A phenylalanine on one of the target's helices lay at the heart of the binding site, in a surface that mixed aromatic rings with charged side chains. The target was restriction endonuclease subunit S from Actinomycetota, possibly just one domain of it, and the binder was a three-helix miniprotein of 65 residues. All structures and outcomes here were computed predictions, and none came from an assay.

Target sequence: MFGDPIDESSPWPQHYIKDFCELRIGPFGSSLHKQDYITGGHALVNPSHMAGRKIVPDNDLTISDSKYDEMETYHLKPGDIVLGRRGEIGRCAVVCEEGYLCGTGSMIVRPSAQCRPDYLQRVLSFPSFKDALESKAVGQTMKNLNAKIVGTTIVSLPSLDAQQEFAAFVQQADKLRFESGQDRCFQSPA

Starting binder: SVEDMTPKEKGELAIKLVEELMSLFRKRKVPAQMALEQLDGFAAMPTVTPAQLREINEAIAEVRQ

In silico complex, binder last:
């Protein structure tokens, strides 16, 4: 449904996610041992730590500054989308602050300047998009996403102004339909 | 604030938002699939009246043309 490579007259051009996002699978579980976890450190973000479009960390599932520094490749940065790739596929949140680590059941979706994170998070959250990802996921008992599956998925990437108009519309609509908390991390002018 | 709105006010805002969405759709700023996802969400709201639901269903029919 999304991503039909279409009618060239459409104002909604289709793109592979890999063509405008950096994609990075979270660390292997063998990189993190039970003794690495502390209270009050840098939290890992897995699907269970995502509520709507927000991160709700577990303060007891965190790592030390030293361990965090060793794992720079998996740092979540403001503007990233953290996407669940195992279990609850398609759950995603916008990263609004530094200091989190991408969890072993998650992946980083880091959009380029041509793509607003709030827009992309909403598109990735559509039921039809989640269904498309699940149909491609590997595994019979517990489905997994990998960077190739996500990267070869097509989404509409219109102008930044159109992305903003749609994201603003959906933010109003979600407040009315779901009474969710506000997402403020990309409202400030630069 | 949405938290302070009555059911009647919520239904009226839903119709205003449907009208805004249809303006975006007719201007080709939202593709049909995305418009339908949003309209289905409004149609499911418990606070819309039967008349408002008919308006939403008319919008759905227009998008599907």
């Amino acid at each position: 449904m999304f991503g039909d490579p279409i009618d060239e007259s459409s104002p909604w051009p289709q793109h592979y996610i890999k063509d405008f996002c950096e994609l990075r699978i979270g660390p292997f579980g063998s990189s993190l041992h039970k003794q690495d976890y502390i209270t009050g450190g840098h939290a890992l973000v897995n699907p269970s730590h995502m509520a709507g479009r927000k991160i709700v960390p577990d303060n007891d599932l965190t790592i030390s500054d030293s361990k965090y520094d060793e794992m720079e490749t998996y740092h979540l940065k403001p503007g990233d989308i953290v996407l669940g790739r195992r279990g609850e596929i398609g759950r995603c949140a916008v990263v609004c602050e530094e200091g989190y680590l991408c969890g072993t059941g998650s992946m980083i979706v880091r959009p380029s300047a041509q793509c607003r994170p709030d827009y992309l998070q909403r598109v990735l959250s559509f039921p039809s998009f989640k269904d498309a990802l699940e149909s491609k996921a590997v595994g019979q008992t517990m489905k997994n996403l990998n960077a190739k599956i996500v990267g070869t998925t097509i989404v509409s990437l219109p102008s930044l102004d159109a992305q903003q108009e749609f994201a603003a519309f959906v933010q109003q609509a979600d407040k009315l339909r779901f009474e969710s908390g506000q997402d403020r991390c990309f409202q400030s002018p630069a | 604030s949405v938290e302070d709105m009555t059911p009647k006010e919520k239904g009226e805002l839903a119709i205003k938002l449907v009208e805004e969405l249809m303006s975006l759709f007719r201007k080709r700023k939202v593709p049909a699939q995305m418009a339908l996802e949003q309209l289905d969400g409004f149609a499911a709201m418990p606070t819309v009246t039967p008349a408002q639901l008919r308006e939403i269903n008319e919008a759905i029919a227009e998008v599907r043309q």

That phenylalanine was F169. In the starting model, the binder's first helix laid L13, L17 and L21 along the target's L176, Q172 and F169. A loop passed the target's P11 and W12, and the second helix reached from the target's F2 and F126 to R177. Every substitution below was made in the binder and compared with the incumbent, the best design up to that point.

Trial 1, V2H+E37M, was predicted to impair binding. Near the binder's N terminus, V2 had rested on the target's K175 and L176, whereas histidine only grazed E179. In the second helix, methionine kept E37's packing against the target's F126 but could not replace its hydrogen bond to S128. Either loss could have been responsible.

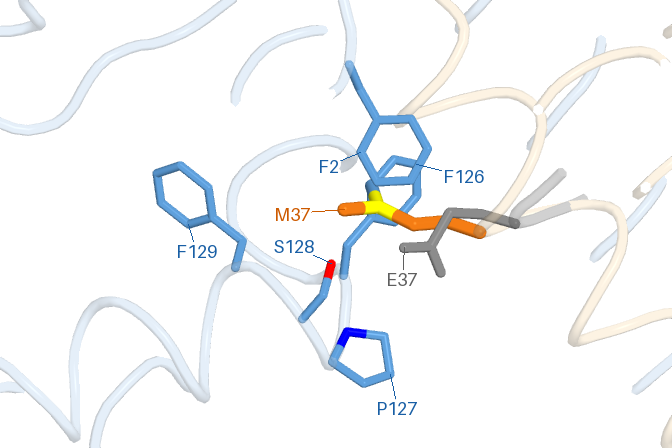
E37M near the target's F126 and S128, with the old side chain in gray, the new one in orange and target residues in blue. Dashes in these pictures mark polar contacts in a single prediction; a bond that most other predictions lack is treated as absent in the text.

With L17F+L21Y+G41A in trial 2, the modelled interface deteriorated severely, and no reliable binding arrangement emerged. Both leucines had touched the target's F169, while G41, in the second helix, had only brushed R177. Two bulkier rings on one helix face may have crowded F169, but the three effects could not be separated.

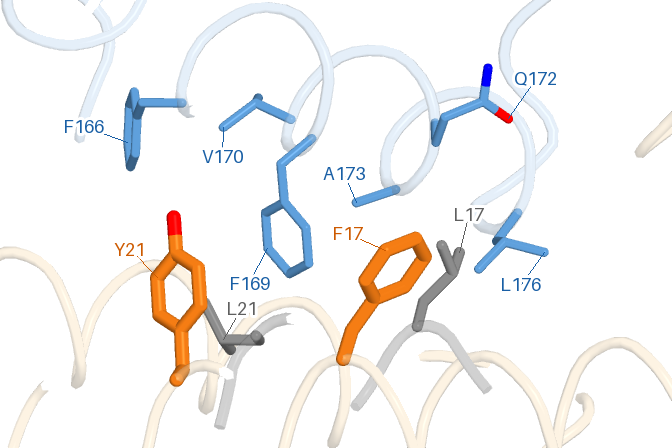
L17F and L21Y beside the target's F166, F169, Q172 and L176.

Trial 3 tested L17F alone, and it was predicted to be neutral. Phenylalanine kept the leucine's contacts with the target's F169 and Q172 and extended to A173 and L176, with no net benefit, so leucine stayed. The preceding failure therefore seemed to require L21Y, G41A or some combination of the substitutions.

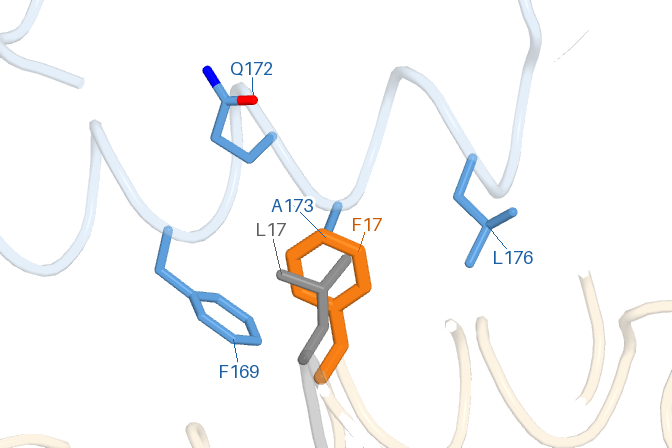
L17F among the target's F169, Q172, A173 and L176.

E37I+F42S, in trial 4, was predicted to destabilize the complex greatly, leaving no trustworthy placement of the binder. Isoleucine could not make E37's hydrogen bond to the target's S128. Serine removed a second-helix ring that had covered the target's F169, A173 and R177, plausibly leaving a large gap, though neither substitution was isolated.

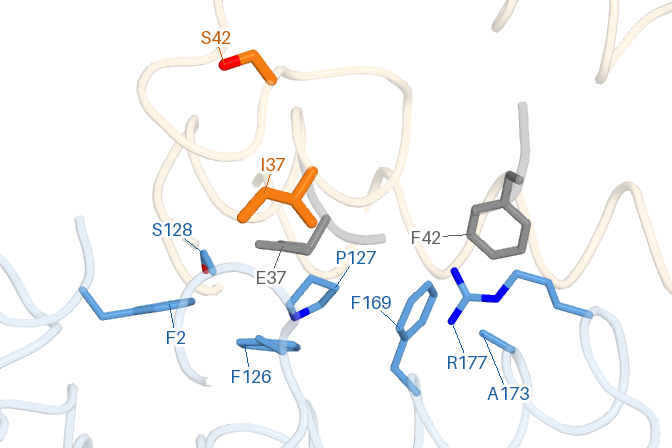
E37I and F42S laid onto the earlier design's pose, near the target's F126, S128, F169 and R177.

In trial 5, Q33Y+G41E was predicted to stabilize the complex, and it became the incumbent. Early in the second helix, Q33 had touched only the target's F2; tyrosine added packing on F126 and a hydrogen bond to S156. Glutamate at 41 formed salt bridges with the target's R122 and R177 and packed on F178, despite approaching the like-charged D174. Both substitutions looked chemically well matched, and the credit could not be divided.

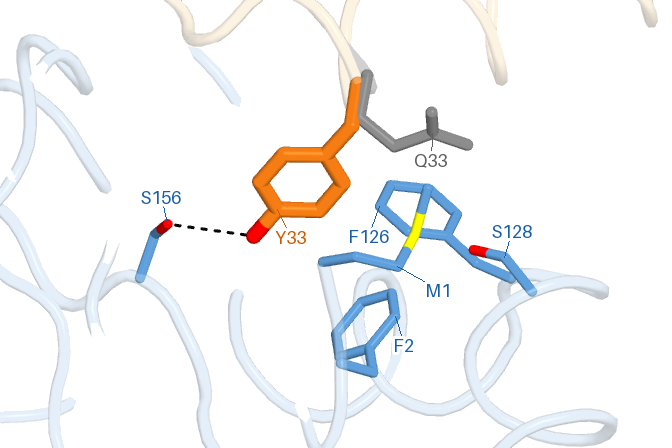
Q33Y with the target's M1, F2, F126 and S156.

The modelled interface improved with Q38E in trial 6, and this was carried forward. In the middle of the second helix, glutamine had hydrogen-bonded to the target's R177 and packed on F166 and V170. Glutamate kept the F166 contact and the backbone hydrogen bond to R177, and formed salt bridges with both R122 and R177. The binder's E41 gave up its own bridges and its approach to D174, suggesting that position 38 was the better seat for a negative charge.

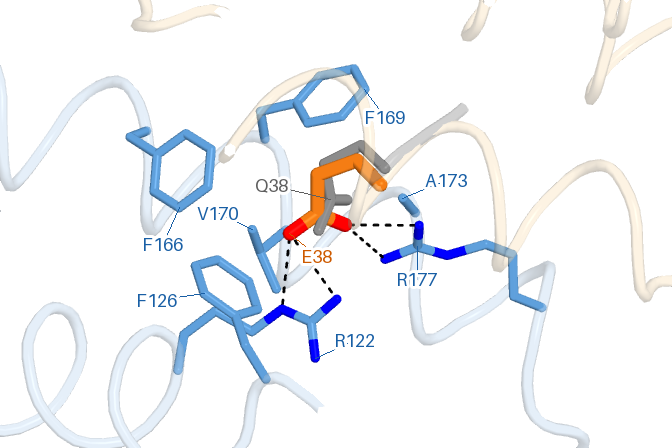
Q38E with the target's R122, F166, V170 and R177.

Trial 7, E38D, was predicted to be strongly deleterious. Aspartate still paired with the target's R122 and R177, but it left F166 for F169 and A173 and came close to the negative D174. The binder shifted, its loop losing contacts with the target's P11 and W12, and its Y33 leaving F2. A side chain one methylene shorter apparently reached the arginines only at the expense of the fit elsewhere.

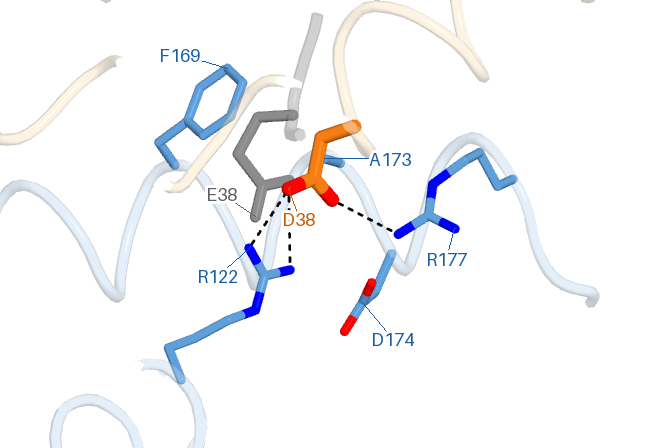
E38D near the target's R122, D174 and R177, with the old binder laid onto the new pose.

For E3P+K10Q+Y33L, trial 8 predicted a large impairment of binding. Proline gave the binder's N-terminal loop a contact with the target's E179, while glutamine kept K10's packing on L176 but lost its salt bridge to E179. Leucine at 33 touched only the target's S128, giving up tyrosine's packing on M1, F2 and F126 and its hydrogen bonds to S156. That looked the likeliest cause, although it was not tested alone.

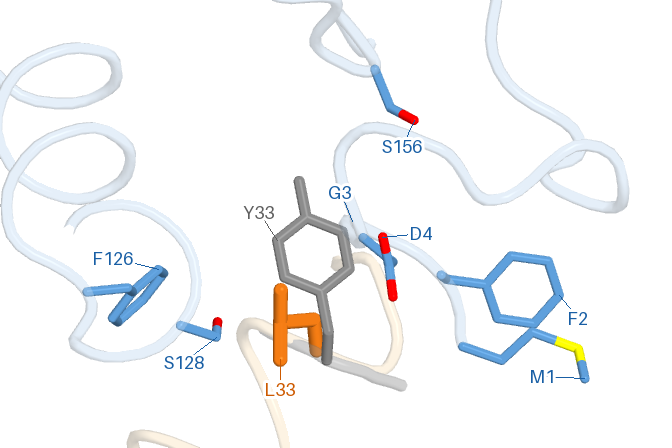
Y33L near the target's M1, F2, F126, S128 and S156.

P31V was predicted to destabilize the complex sharply in trial 9. Proline, in the loop before the second helix, had lain against the target's P11 and W12. Valine sat on A162 and F166 instead, and the binder moved, losing even the distant salt bridge from its K10 to the target's E179. Proline's rigid ring probably both shaped the loop and suited the flat face of the tryptophan.

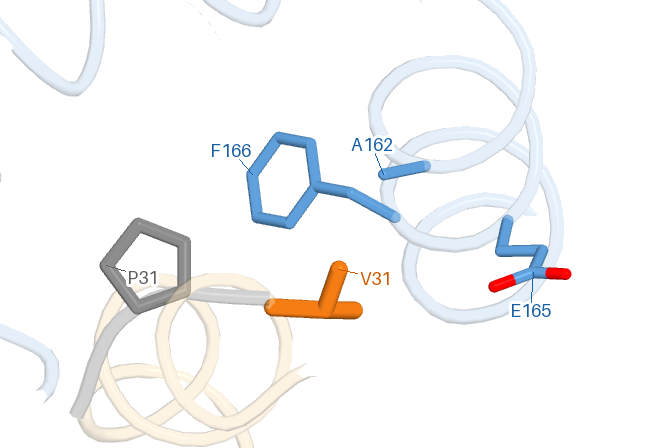
P31V by the target's A162, E165 and F166, with the old binder laid onto the new pose.

Trial 10, R28K+R64K, left predicted binding essentially unchanged and was not adopted. In the loop, lysine retained R28's packing on the target's P11 but dropped its hydrogen bond to the S9 backbone, which thus seemed dispensable. Position 64, in the third helix, had no stable contact with the target in either form.

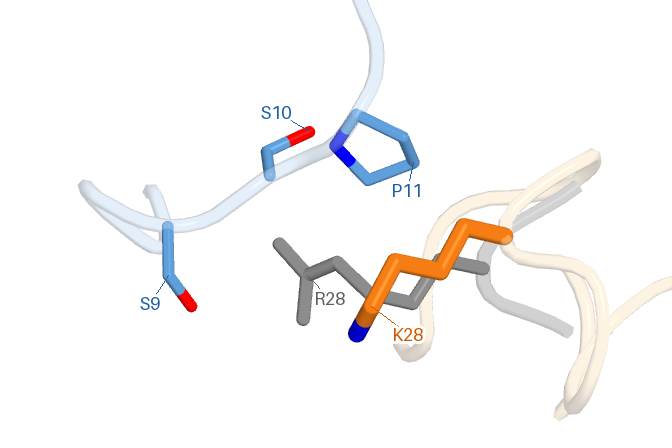
R28K next to the target's S9, S10 and P11.

E37Y, in trial 11, was predicted to be deleterious. Tyrosine packed on the target's F126 and P127 but lost glutamate's hydrogen bonds to the side chain and backbone of S128. The binder's Y33 also lost its bond to the target's S156 backbone. Extra ring packing seemed a poor exchange for a hydrogen-bond acceptor at S128, consistent with the earlier methionine and isoleucine variants.

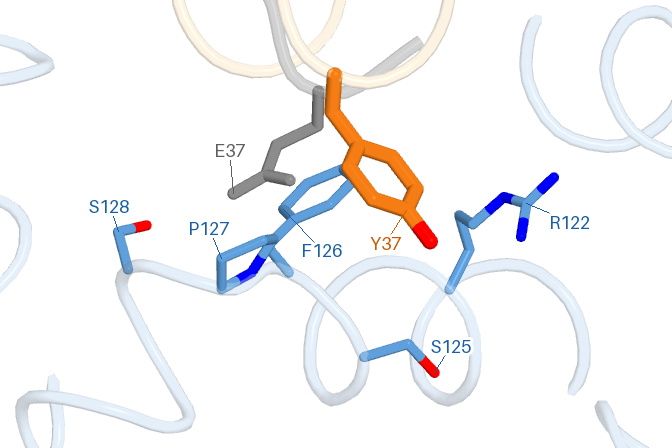
E37Y against the target's F126, P127 and S128.

In trial 12, L21Q+Y33R+E38R was predicted to impair binding severely, and the binder found no dependable position. Glutamine put a polar group where leucine had met the target's F169, and arginine at 33 removed the ring beside F2 and F126. Arginine at 38 brought positive charge to a position that had paired with the target's R122 and R177, so repulsion was a reasonable but unproven explanation.

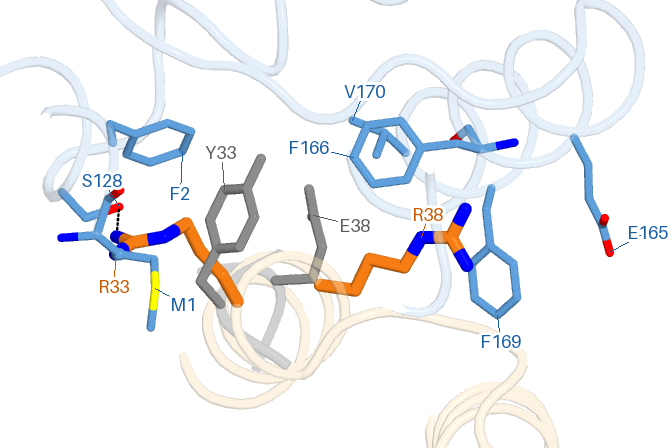
E38R and Y33R near the target's M1, F2, F166 and F169.

With L21Q alone, in trial 13, the modelled interface deteriorated. Glutamine still touched the target's F169, but the binder lost the contacts from its K10 to the target's E179 and from its P31 to P11. An amide was presumably a poorer partner than leucine for the aromatic ring. The loss was smaller than in trial 12, implicating the arginines there as well.

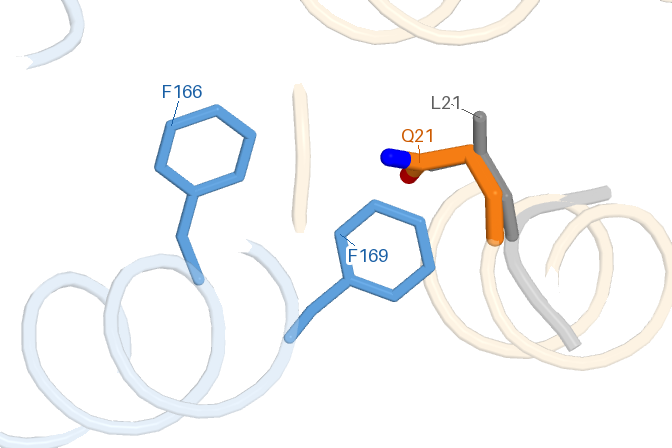
L21Q beside the target's F166 and F169.

Trial 14, F42N, was predicted to be highly deleterious, and no credible complex was obtained. A small polar residue could hardly replace the ring's packing on the target's F169, A173 and R177. Together with the serine variant of trial 4, this pointed to F42 as a hydrophobic anchor.

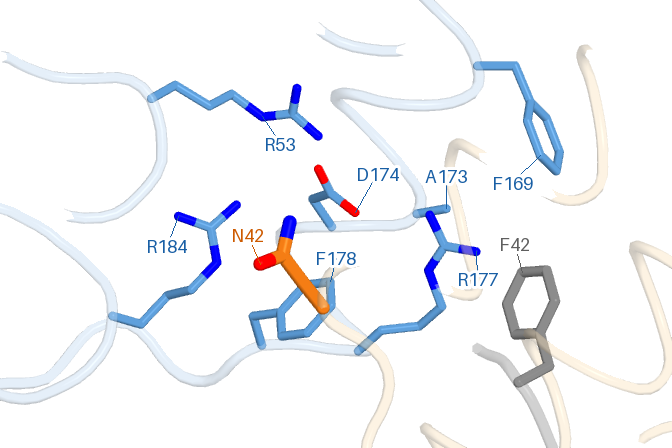
F42N laid onto the earlier design's pose, near the target's F169, A173 and R177.

E41M was predicted to be neutral in trial 15, so glutamate stayed. In the incumbent, E41 merely packed on the target's R177; methionine did likewise and also reached R122 and F178, while the binder's E38 drew near D174. With E38 serving the arginines, a charge at 41 appeared optional.

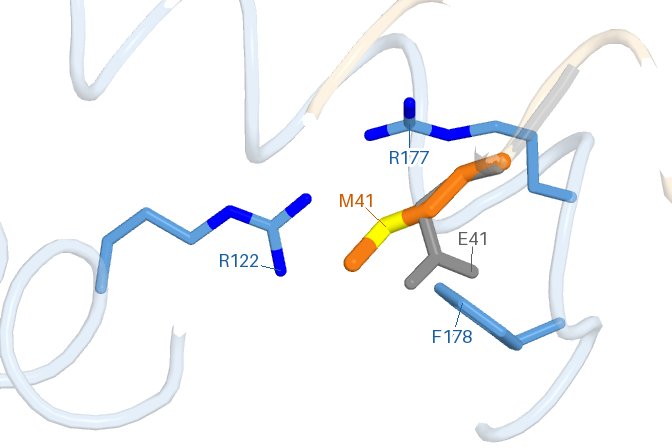
E41M with the target's R122, R177 and F178.

R28Y+Y33F was predicted to destabilize the complex in trial 16. The binder shifted, and tyrosine at 28 met the target's A162 and E165, hydrogen-bonding to the latter, in place of arginine's contacts with S9 and P11. Phenylalanine at 33, lacking a hydroxyl, left the target's S156, M1 and F2 for P5, R122 and V123, while keeping F126. The hydroxyl may have fixed the ring's position, but R28Y could also have driven the move.

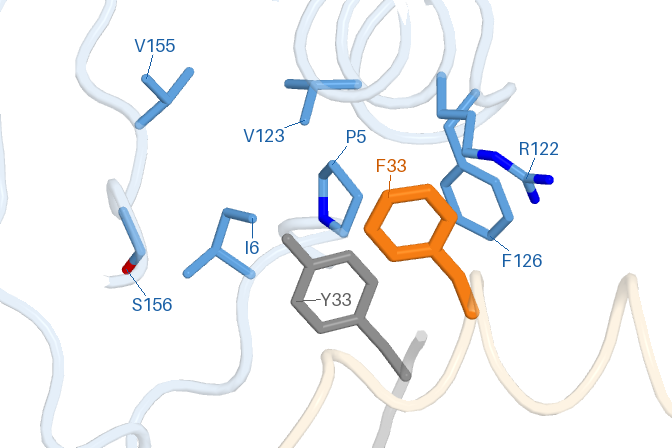
Y33F among the target's P5, R122, V123, F126 and S156.

The modelled interface deteriorated greatly with M34H in trial 17. From the second helix, methionine had fitted among the target's W12, Y119, F126 and F166. Histidine kept Y119 and F166 and touched R122, but lost W12 and F126. A rigid, polar ring probably could not follow this aromatic pocket as a flexible, nonpolar chain did.

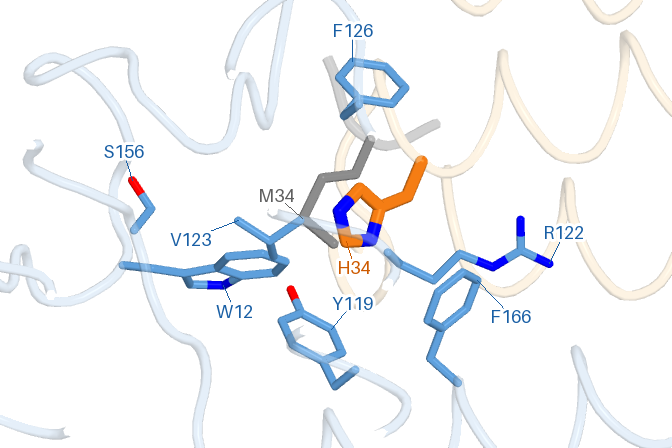
M34H amid the target's W12, Y119, R122, F126 and F166.

Trial 18, P7D+L13F+E55R, was predicted to improve binding and became the incumbent. Phenylalanine at 13 packed on the target's L176, as leucine had. Positions 7 and 55, in the first and third helices, had no lasting target contact before or after. Elsewhere, the binder's R28 gained a backbone hydrogen bond to the target's W12 and its M34 reached V123, while its K10 lost the salt bridge to E179. These contacts did not clearly explain the gain.

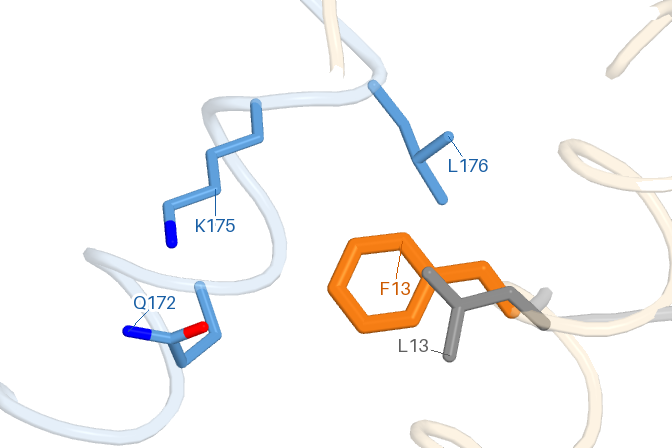
L13F near the target's Q172, K175 and L176.

That design was the best overall. It carried P7D+L13F+Q33Y+Q38E+G41E+E55R and was predicted to bind far better than the start, with a confidently modelled interface in which both E38 and E41 paired with the target's R122 and R177.

Final binder: SVEDMTDKEKGEFAIKLVEELMSLFRKRKVPAYMALEELDEFAAMPTVTPAQLRRINEAIAEVRQ

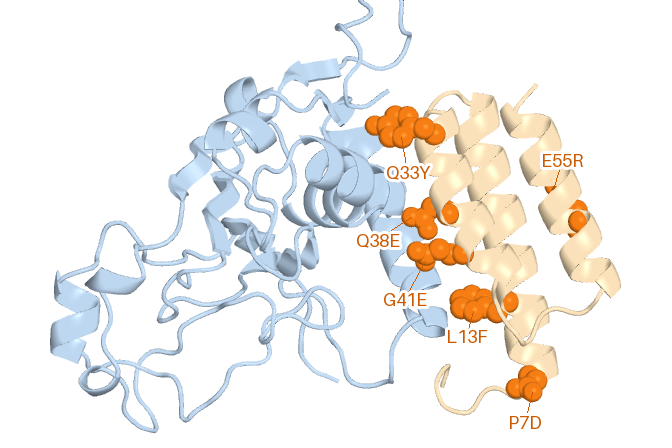
The whole final complex, with the target in pale blue, the binder in pale orange and the side chains that differ from the start as orange spheres.

The predictions favored a hydrophobic center in the binder: F42 and L21 against the target's F169, a flexible M34 among Y119, F126 and F166, and P31 on W12. Around it, they favored glutamate at 38 for the target's R122 and R177, glutamate at 37 for S128 and, with less direct evidence, tyrosine at 33 to combine ring packing with hydrogen bonds to S156. There was latitude for leucine or phenylalanine at 17, arginine or lysine at 28, and glutamate or methionine at 41. The models argued against polar replacements at 21, 34 and 42, losing the proline at 31, trading the acceptor at 37 for bulk, and shortening or probably reversing the charge at 38.